A binder for this site on a DUF4352 domain-containing protein from Gordonia had to accommodate mixed chemistry: a short helix rich in small residues, flanked by aromatic side chains and negatively charged aspartates. The starting design was a 67-residue helical minibinder. All structures and binding effects described here were computed, and experiments would be needed to confirm them.

Target sequence: MSDGAAGSFVVTSVETGIPAVGDYFTDTAQGAYTIITVTVTNTSNHSIDFNASEQHVRDASNRVFRVDGSATSLASDGDAGWFNDINPGNSVTVRLVFDMPKGSMPATIALRASGGRPALVALQ

Starting binder sequence: MSRKRRELLRLFKNSFEYEAMEKQLEKAGDDPEERERVIEYFARRFMRRLGNPDELEDFIEDLKEEL

Structure prediction before any mutation:
């Protein structure tokens, strides 16, 4: 039961093994980038924030990875993975970039809007 | 410097644009032209995202003084 949840999350894309992101300026992964595209819908009756720095991925070995802020900025088209004041019923789509060891298999992503409970979403 | 301009610098320093800028400044090393290109690129992206185009040139100047 998630009637206290502030957001609804749909993972629409998982890309793995990406060596670099960016256009004019680029970042190169230490391992390989995993790029996860998420649609966030405010299902509450109040505005919510979504902050990419609060989201994390676990791999198949249960290692935890936080978002790479620089790579996320470079992979985003003008957004920085931070959305303030998402009004009720509105959705935003964001790309989240994680620098993960080569060969690691992303297994779950823990997603939350500010003030809400985390939701675990399988990445397979 | 005004309170508004100090707050803008604070917001930038907490942004992903700032994280990206710092990594590119490390790549630029001591090259002043490349450093300036990096600073202006990320400052412009940040200010565009915030919708503050009229304050961009002052922001770039303030940022250069901070760095």
């Amino acid at each position: 039961m998630s009637d206290g949840a502030a957001g609804s999350f749909v993972v629409t894309s998982v890309e793995t093994g990406i060596p670099a992101v960016g256009d004019y300026f680029t970042d190169t992964a230490q391992g390989a980038y995993t790029i996860i595209t998420v649609t966030v819908t405010n299902t509450s009756n109040h505005s919510i924030d979504f902050n990419a720095s609060e989201q994390h991925v676990r791999d198949a070995s249960n290692r935890v990875f936080r978002v790479d802020g620089s790579a996320t900025s470079l992979a985003s088209d003008g957004d920085a993975g931070w959305f303030n004041d998402i009004n009720p019923g509105n959705s935003v789509t964001v790309r989240l970039v994680f620098d993960m060891p080569k060969g690691s298999m992303p297994a779950t992503i823990a997603l939350r809007a500010s003030g809400g409970r985390p939701a675990l979403v399988a990445l397979q | 410097m005004s309170r508004k301009r100090r707050e803008l610098l604070r917001l930038f320093k907490n942004s992903f644009e700032y994280e990206a800028m710092e990594k590119q400044l490390e790549k630029a090393g001591d090259d002043p032209e490349e450093r300036e290109r990096v600073i202006e690129y990320f400052a412009r992206r940040f200010m565009r995202r915030l919708g503050n185009p009229d304050e961009l040139e002052d922001f770039i100047e303030d940022l250069k003084e901070e760095l």

Each variant was made from the running best and compared with it, beginning with the starting design. All mutations were in the binder, and residues belong to the binder unless marked as the target's.

The variant p.Ala20Leu was predicted to be strongly deleterious. Ala20, in helix 2, had rested against target Ser70, and with leucine no reliable complex could be modelled. The helices probably approached too closely here to admit a larger side chain.

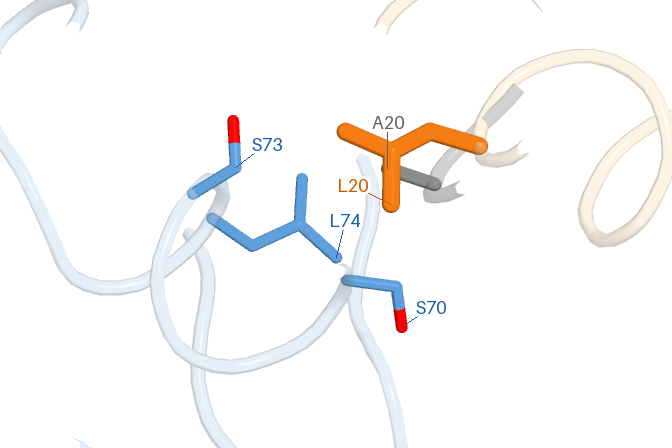
Close-up of p.Ala20Leu with target Ser70, Ser73 and Leu74, showing the old side chain in gray, the new one in orange and target residues in blue. These views use one predicted model apiece and draw its polar contacts as dashes; the text counts only contacts that most of the models share.

In helix 3, p.Arg37Met was predicted to weaken binding. Both side chains only grazed target Tyr24 and Phe25, although Arg49 lost its contact with target Ala80. Removing a positive charge near an acidic surface may have mattered, but the local contacts offered no explanation.

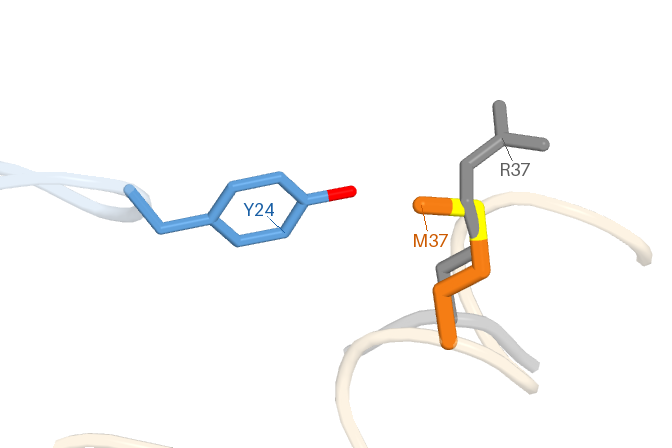
The p.Arg37Met mutation beside target Tyr24.

A design carrying p.Phe16Gln was predicted to bind far more weakly. At the start of helix 2, Phe16 had covered target Ala52, Ser53, Val67, Gly69, Thr72 and Ala80. Glutamine left the binding mode undefined, suggesting that a polar amide was a poor replacement on this patch.

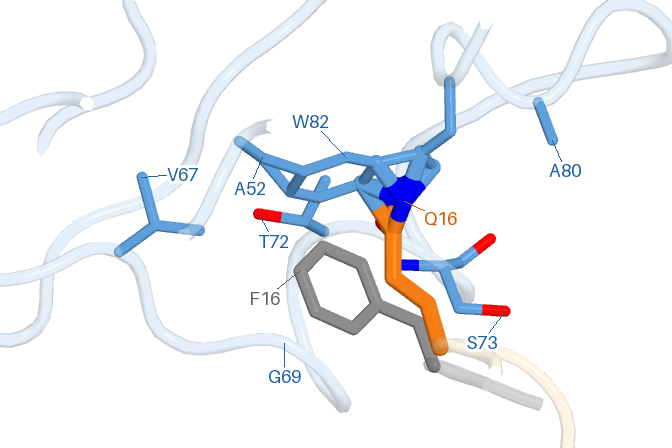
The p.Phe16Gln mutation with target Ala52, Val67, Gly69, Thr72 and Trp82.

The combination p.Phe16Leu/p.Glu19Ala/p.Glu34Met was predicted to be harmful. Leu16 reached target Gly69, Thr72, Ser73 and Trp82 but gave up target Ala52, Ser53, Val67 and Ala80. Ala19 largely lost the glutamate's packing on target Gly69 and Ser70, while position 34 remained peripheral. Either loss of packing could have contributed.

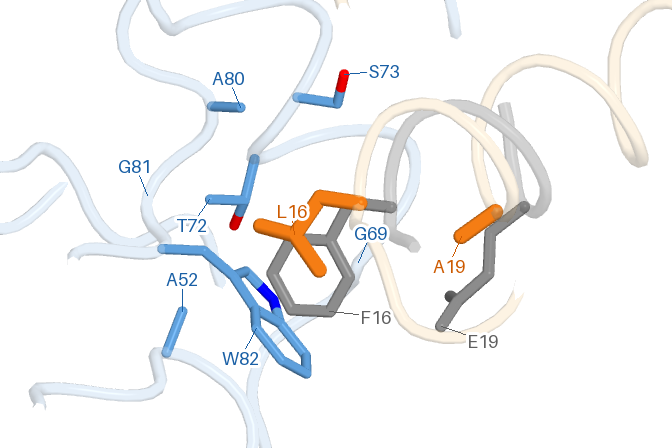
Mutations p.Phe16Leu/p.Glu19Ala near target Gly69, Thr72, Ser73 and Trp82.

With p.Gln24His, the binder was predicted to bind more tightly, and this variant became the running best. The helix 2 histidine kept glutamine's contact with target Phe25 and hydrogen bond to target Asp27, and it packed against target Thr26. Tyr41 gained a hydrogen bond to target Asp23. A flat ring with polar nitrogens plausibly suited this partly aromatic, partly acidic edge.

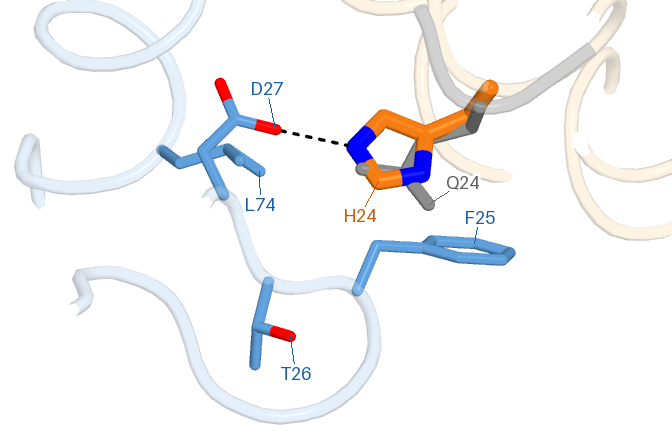
The p.Gln24His mutation with target Phe25, Thr26 and Asp27.

Next, p.Asn14Lys/p.Arg48Lys/p.Arg49Ser was predicted to be beneficial, and all three mutations were carried forward. The new residues in helices 1 and 3 scarcely met the target. Elsewhere, however, Ser15 settled against target Trp82, Phe16 reached target Gly81, and Glu17 formed a hydrogen bond to target Ser73. The gain may therefore have been indirect and could not be assigned to one mutation.

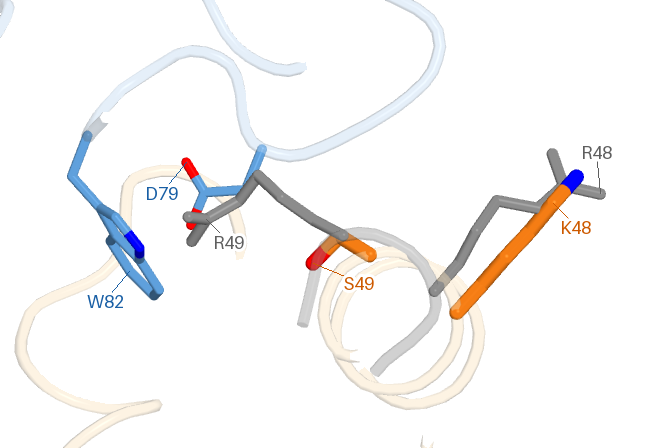
Mutations p.Arg48Lys/p.Arg49Ser near target Asp79 and Trp82.

The set p.Leu11Phe/p.Glu17Pro/p.Glu34Gln/p.Phe46Gly was predicted to be deleterious. Proline could not maintain the hydrogen bond from position 17 to target Ser73. Positions 11 and 46 lost their faint contacts with target Trp82, as did Ser15 its packing there, while position 34 stayed marginal. Glycine may also have destabilized helix 3.

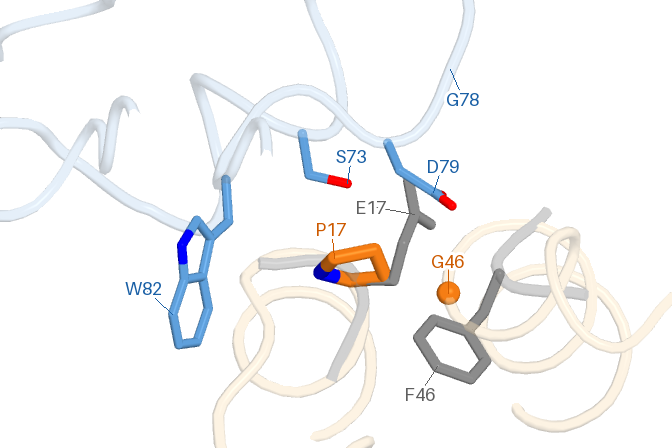
Mutations p.Glu17Pro/p.Phe46Gly with target Ser73, Gly78, Asp79 and Trp82.

The variant p.Phe16Pro/p.Glu17Asp/p.Glu36Asp/p.Arg45Leu was predicted to be helpful and became the running best. Pro16, a residue well suited to starting a helix, lay against target Gly69, Thr72, Ser73 and Trp82. Asp17 preserved the hydrogen bond to target Ser73, and Asp36 stayed off the interface. In helix 3, Leu45 traded arginine's hydrogen bonds to target Ser73 and Ser76 for packing on target Asp77 and Gly78. Leu11, Lys14 and Ser15 now gathered around target Phe83. Burial of that ring may have contributed, although no mutation was isolated.

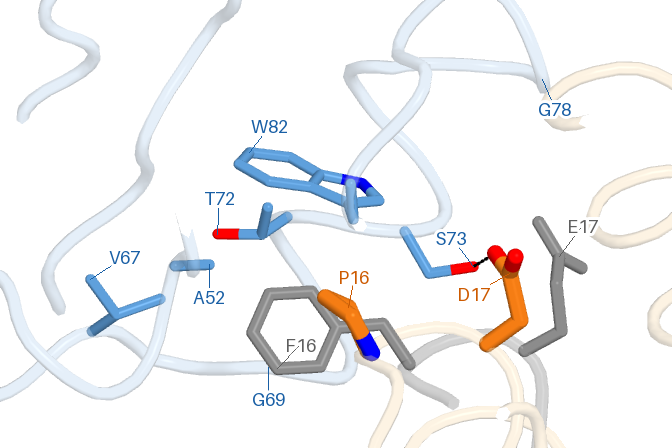
Mutations p.Phe16Pro/p.Glu17Asp with target Gly69, Thr72, Ser73 and Trp82.

In helix 3, p.Tyr41Phe/p.Phe42Leu/p.Phe46Tyr/p.Ser49Asp was predicted to be very harmful. Phe41 still met target Tyr24 and Phe25, but Leu42 lost the packing on target Phe25 and Leu74. Asp49 lost serine's backbone hydrogen bonds to target Gly78 and Asn84, perhaps through repulsion from the acidic loop. Tyr46 reached target Trp82, while the cluster around target Phe83 came apart.

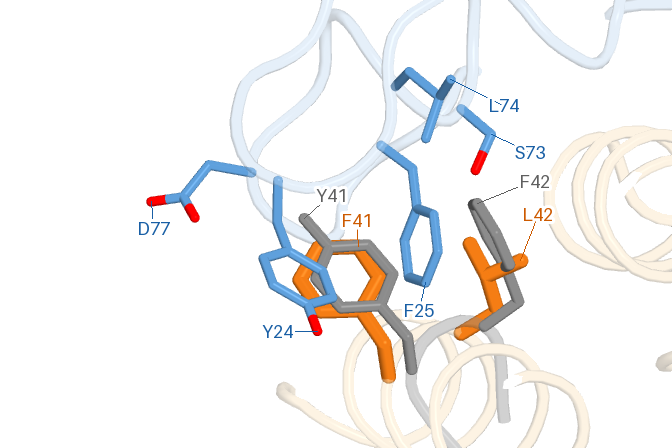
Mutations p.Tyr41Phe/p.Phe42Leu with target Tyr24, Phe25 and Leu74.

The single mutation p.Phe46Met was predicted to be neutral and was not retained. The flexible methionine packed against target Phe83, which phenylalanine had only brushed, and Lys48 gained a salt bridge to target Asp77. Lys14 lost its contact with target Phe83, so gains and losses may have cancelled.

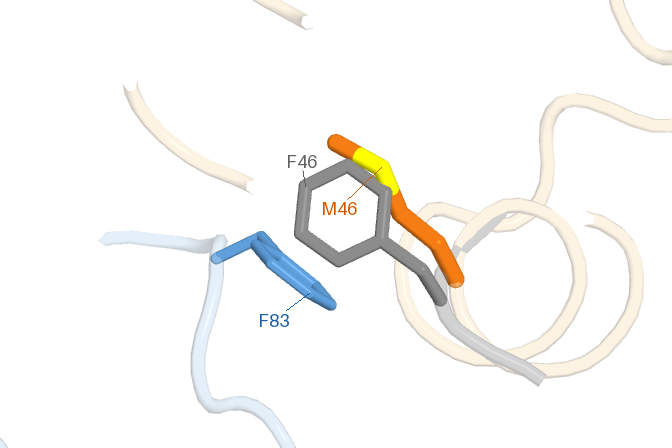
The p.Phe46Met mutation beside target Phe83.

Binding was predicted to be much weaker with p.Ser15Trp. Ser15, in the loop before helix 2, had fitted against target Phe83, whereas tryptophan yielded no dependable model of the complex. The bulky indole probably lacked room at this turn.

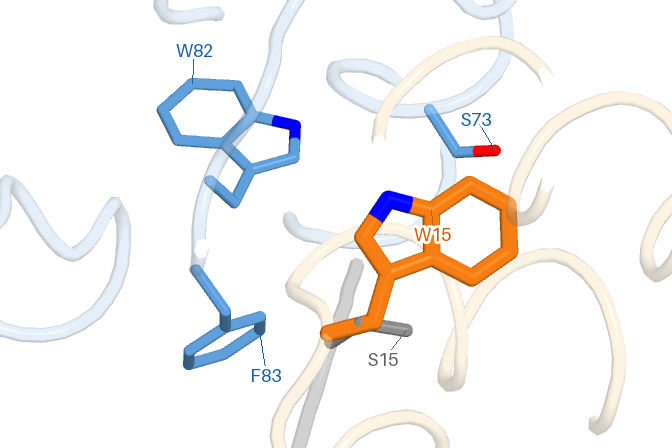
The p.Ser15Trp variant laid onto the earlier design's pose, with target Ser73, Trp82 and Phe83.

The mutation p.Leu45Glu was predicted to be deleterious. Glutamate replaced leucine's packing on target Asp77 and Gly78 with a hydrogen bond to the target Gly78 backbone, and Leu11, Lys14 and Ser15 all left target Phe83. The new bond apparently did not compensate for lost packing and a negative charge beside target aspartates.

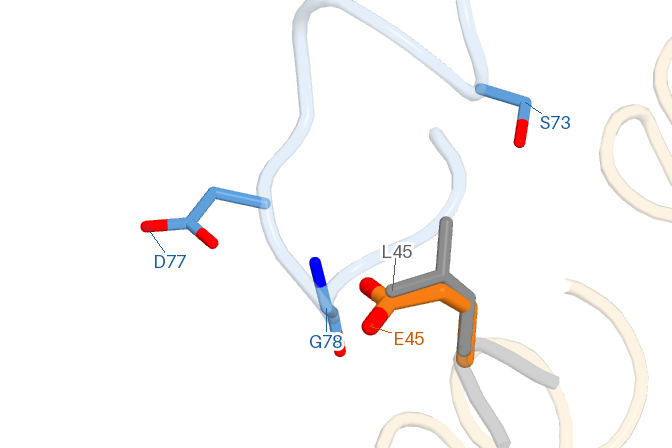
The p.Leu45Glu mutation with target Ser73, Asp77 and Gly78.

Together, p.Pro16Phe/p.Glu19Leu/p.Glu34Lys/p.Tyr41Leu were predicted to be strongly deleterious. Phe16 recovered target Ala52, Ser53 and Val67, and position 34 remained peripheral. Leu19 removed a like-charge approach to target Asp68 but lost the hydrogen bond to the target Gly69 backbone. Leu41 no longer reached target Tyr24, and Phe42 left target Phe25. Weaker coverage of these aromatics may have outweighed the gains.

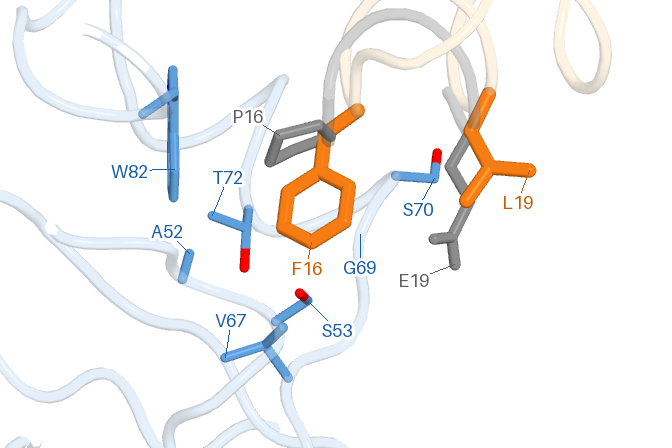
Mutations p.Pro16Phe/p.Glu19Leu with target Ala52, Val67, Gly69, Ser70 and Trp82.

The variant p.Ser15Gly/p.Glu19Tyr/p.Leu45Phe/p.Leu50Ala was predicted to bind far more weakly. Phe45 added contact with target Leu74, but Gly15 hardly reached target Phe83 and Tyr19 lost the hydrogen bond to target Gly69. Ala50 lost a faint contact with target Asn84, and Ser49 stopped packing on target Gly78. These dispersed losses did not identify a single cause.

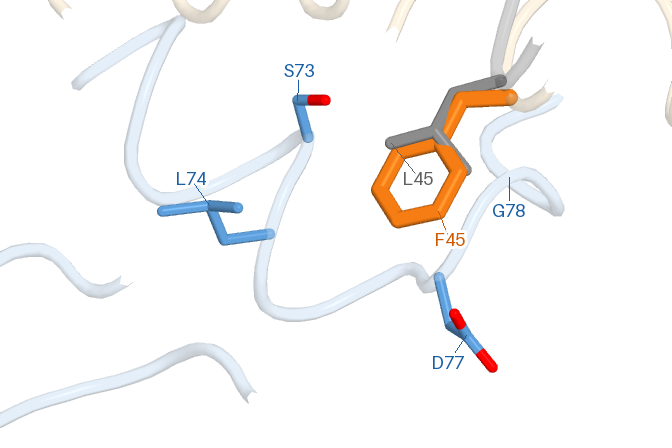
The p.Leu45Phe mutation with target Ser73, Leu74, Asp77 and Gly78.

For p.Pro16Phe/p.Asp17Pro/p.Asn52Leu, the predicted effect was harmful. Phe16 again spread toward target Ala52 and Val67, but Pro17 lost the hydrogen bond to target Ser73 and the cluster around target Phe83 dispersed. Loop position 52 stayed clear of the target. Broader contact at position 16 was evidently insufficient in this combination.

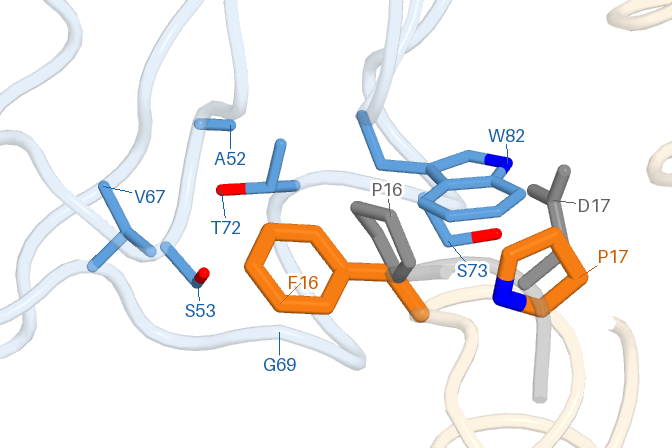
Mutations p.Pro16Phe/p.Asp17Pro with target Ala52, Val67, Thr72 and Ser73.

The conservative p.Arg37Lys was predicted to be harmless but brought no gain and was not kept. Lysine, like arginine, only skimmed target Tyr24 and Phe25. Alongside the earlier methionine result, this was consistent with a preference for positive charge here.

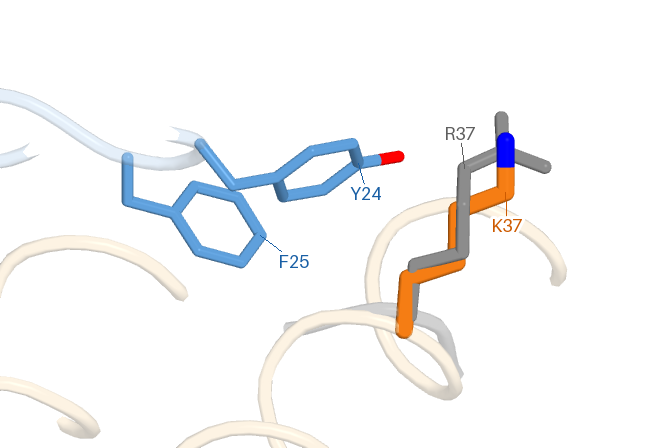
The p.Arg37Lys mutation with target Tyr24 and Phe25.

A strongly deleterious effect was predicted for p.Pro16Ser/p.Asp17Leu/p.Phe42Tyr. No trustworthy binding mode emerged, so the new contacts could not be assessed. The mutations removed proline's nonpolar ring and the side chain bonded to target Ser73, and added a hydroxyl to the ring that had faced target Phe25 and Leu74. Any of these could have been responsible.

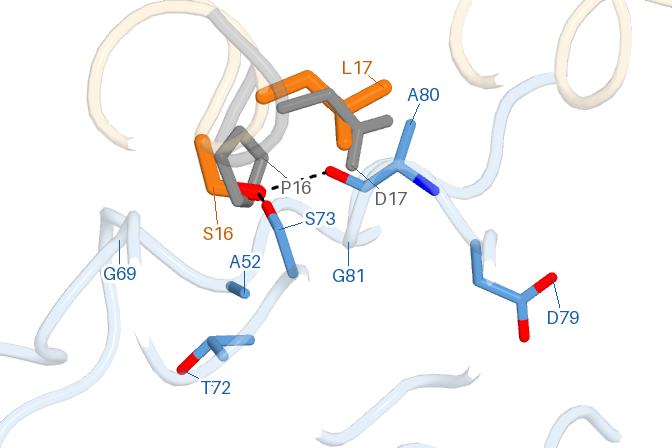
Mutations p.Pro16Ser/p.Asp17Leu with target Gly69, Thr72, Ser73 and Asp79.

With p.Leu45Lys, the design was predicted to bind more weakly. Lysine formed hydrogen bonds to the backbone of target Ser73 and Ser76, much as the original arginine had, but gave up the packing on target Asp77 and Gly78. Leu11 and Lys14 left target Phe83, and Lys48 lost its salt bridge to target Asp79. Since either charge was unfavorable, leucine's nonpolar fit probably mattered more than charge complementarity.

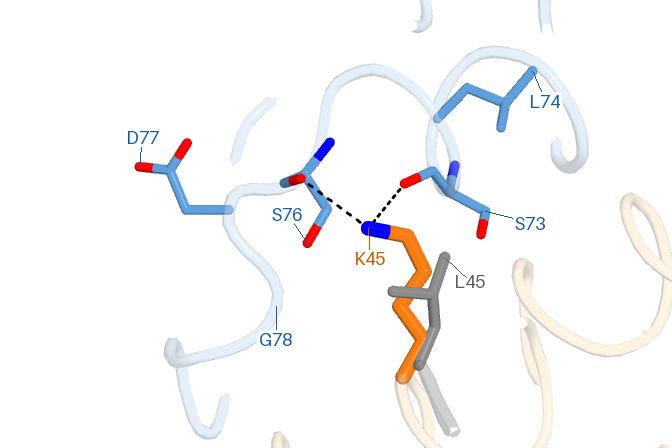
The p.Leu45Lys mutation with target Ser73, Ser76, Asp77 and Gly78.

The best design overall carried p.Asn14Lys/p.Phe16Pro/p.Glu17Asp/p.Gln24His/p.Glu36Asp/p.Arg45Leu/p.Arg48Lys/p.Arg49Ser. It was predicted to bind far more tightly than the starting design, and its interface was modelled with confidence.

Final binder sequence: MSRKRRELLRLFKKSPDYEAMEKHLEKAGDDPEERDRVIEYFARLFMKSLGNPDELEDFIEDLKEEL

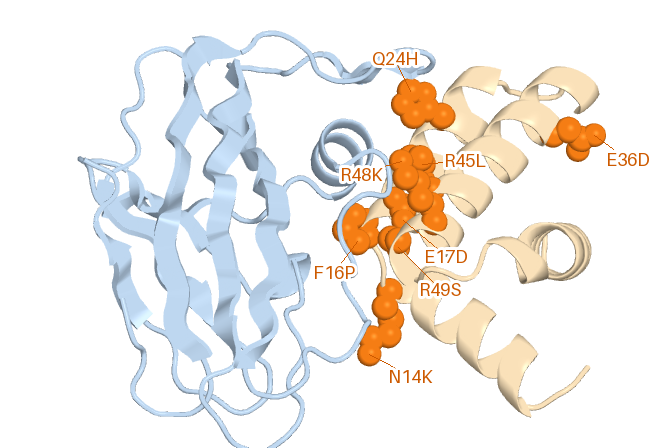
The final complex, with the target in pale blue, the binder in pale orange and side chains that differ from the start as orange spheres.

The predictions favored a close fit to the target's short helix, with nonpolar Pro16, small Ala20, and hydrogen bonds from Asp17 and Glu19 to target Ser73 and Gly69. On one flank, His24, Val38, Tyr41 and Phe42 covered target Phe25, while Lys23 and His24 engaged target Asp27. On the other, Leu11, Lys14 and a small Ser15 enclosed target Phe83. The acidic loop was best met by nonpolar Leu45, positive Lys48 and compact Ser49.

Single mutations gave the clearest support for histidine at 24 and leucine at 45, while preferences drawn from combined mutations were less certain. The predictions argued against bulk at 15 or 20, glutamine at 16, either charge at 45 and loss of the positive charge at 37. More tentatively, they disfavored proline at 17, replacement of the aromatic rings at 41 and 42, and an acid at 49.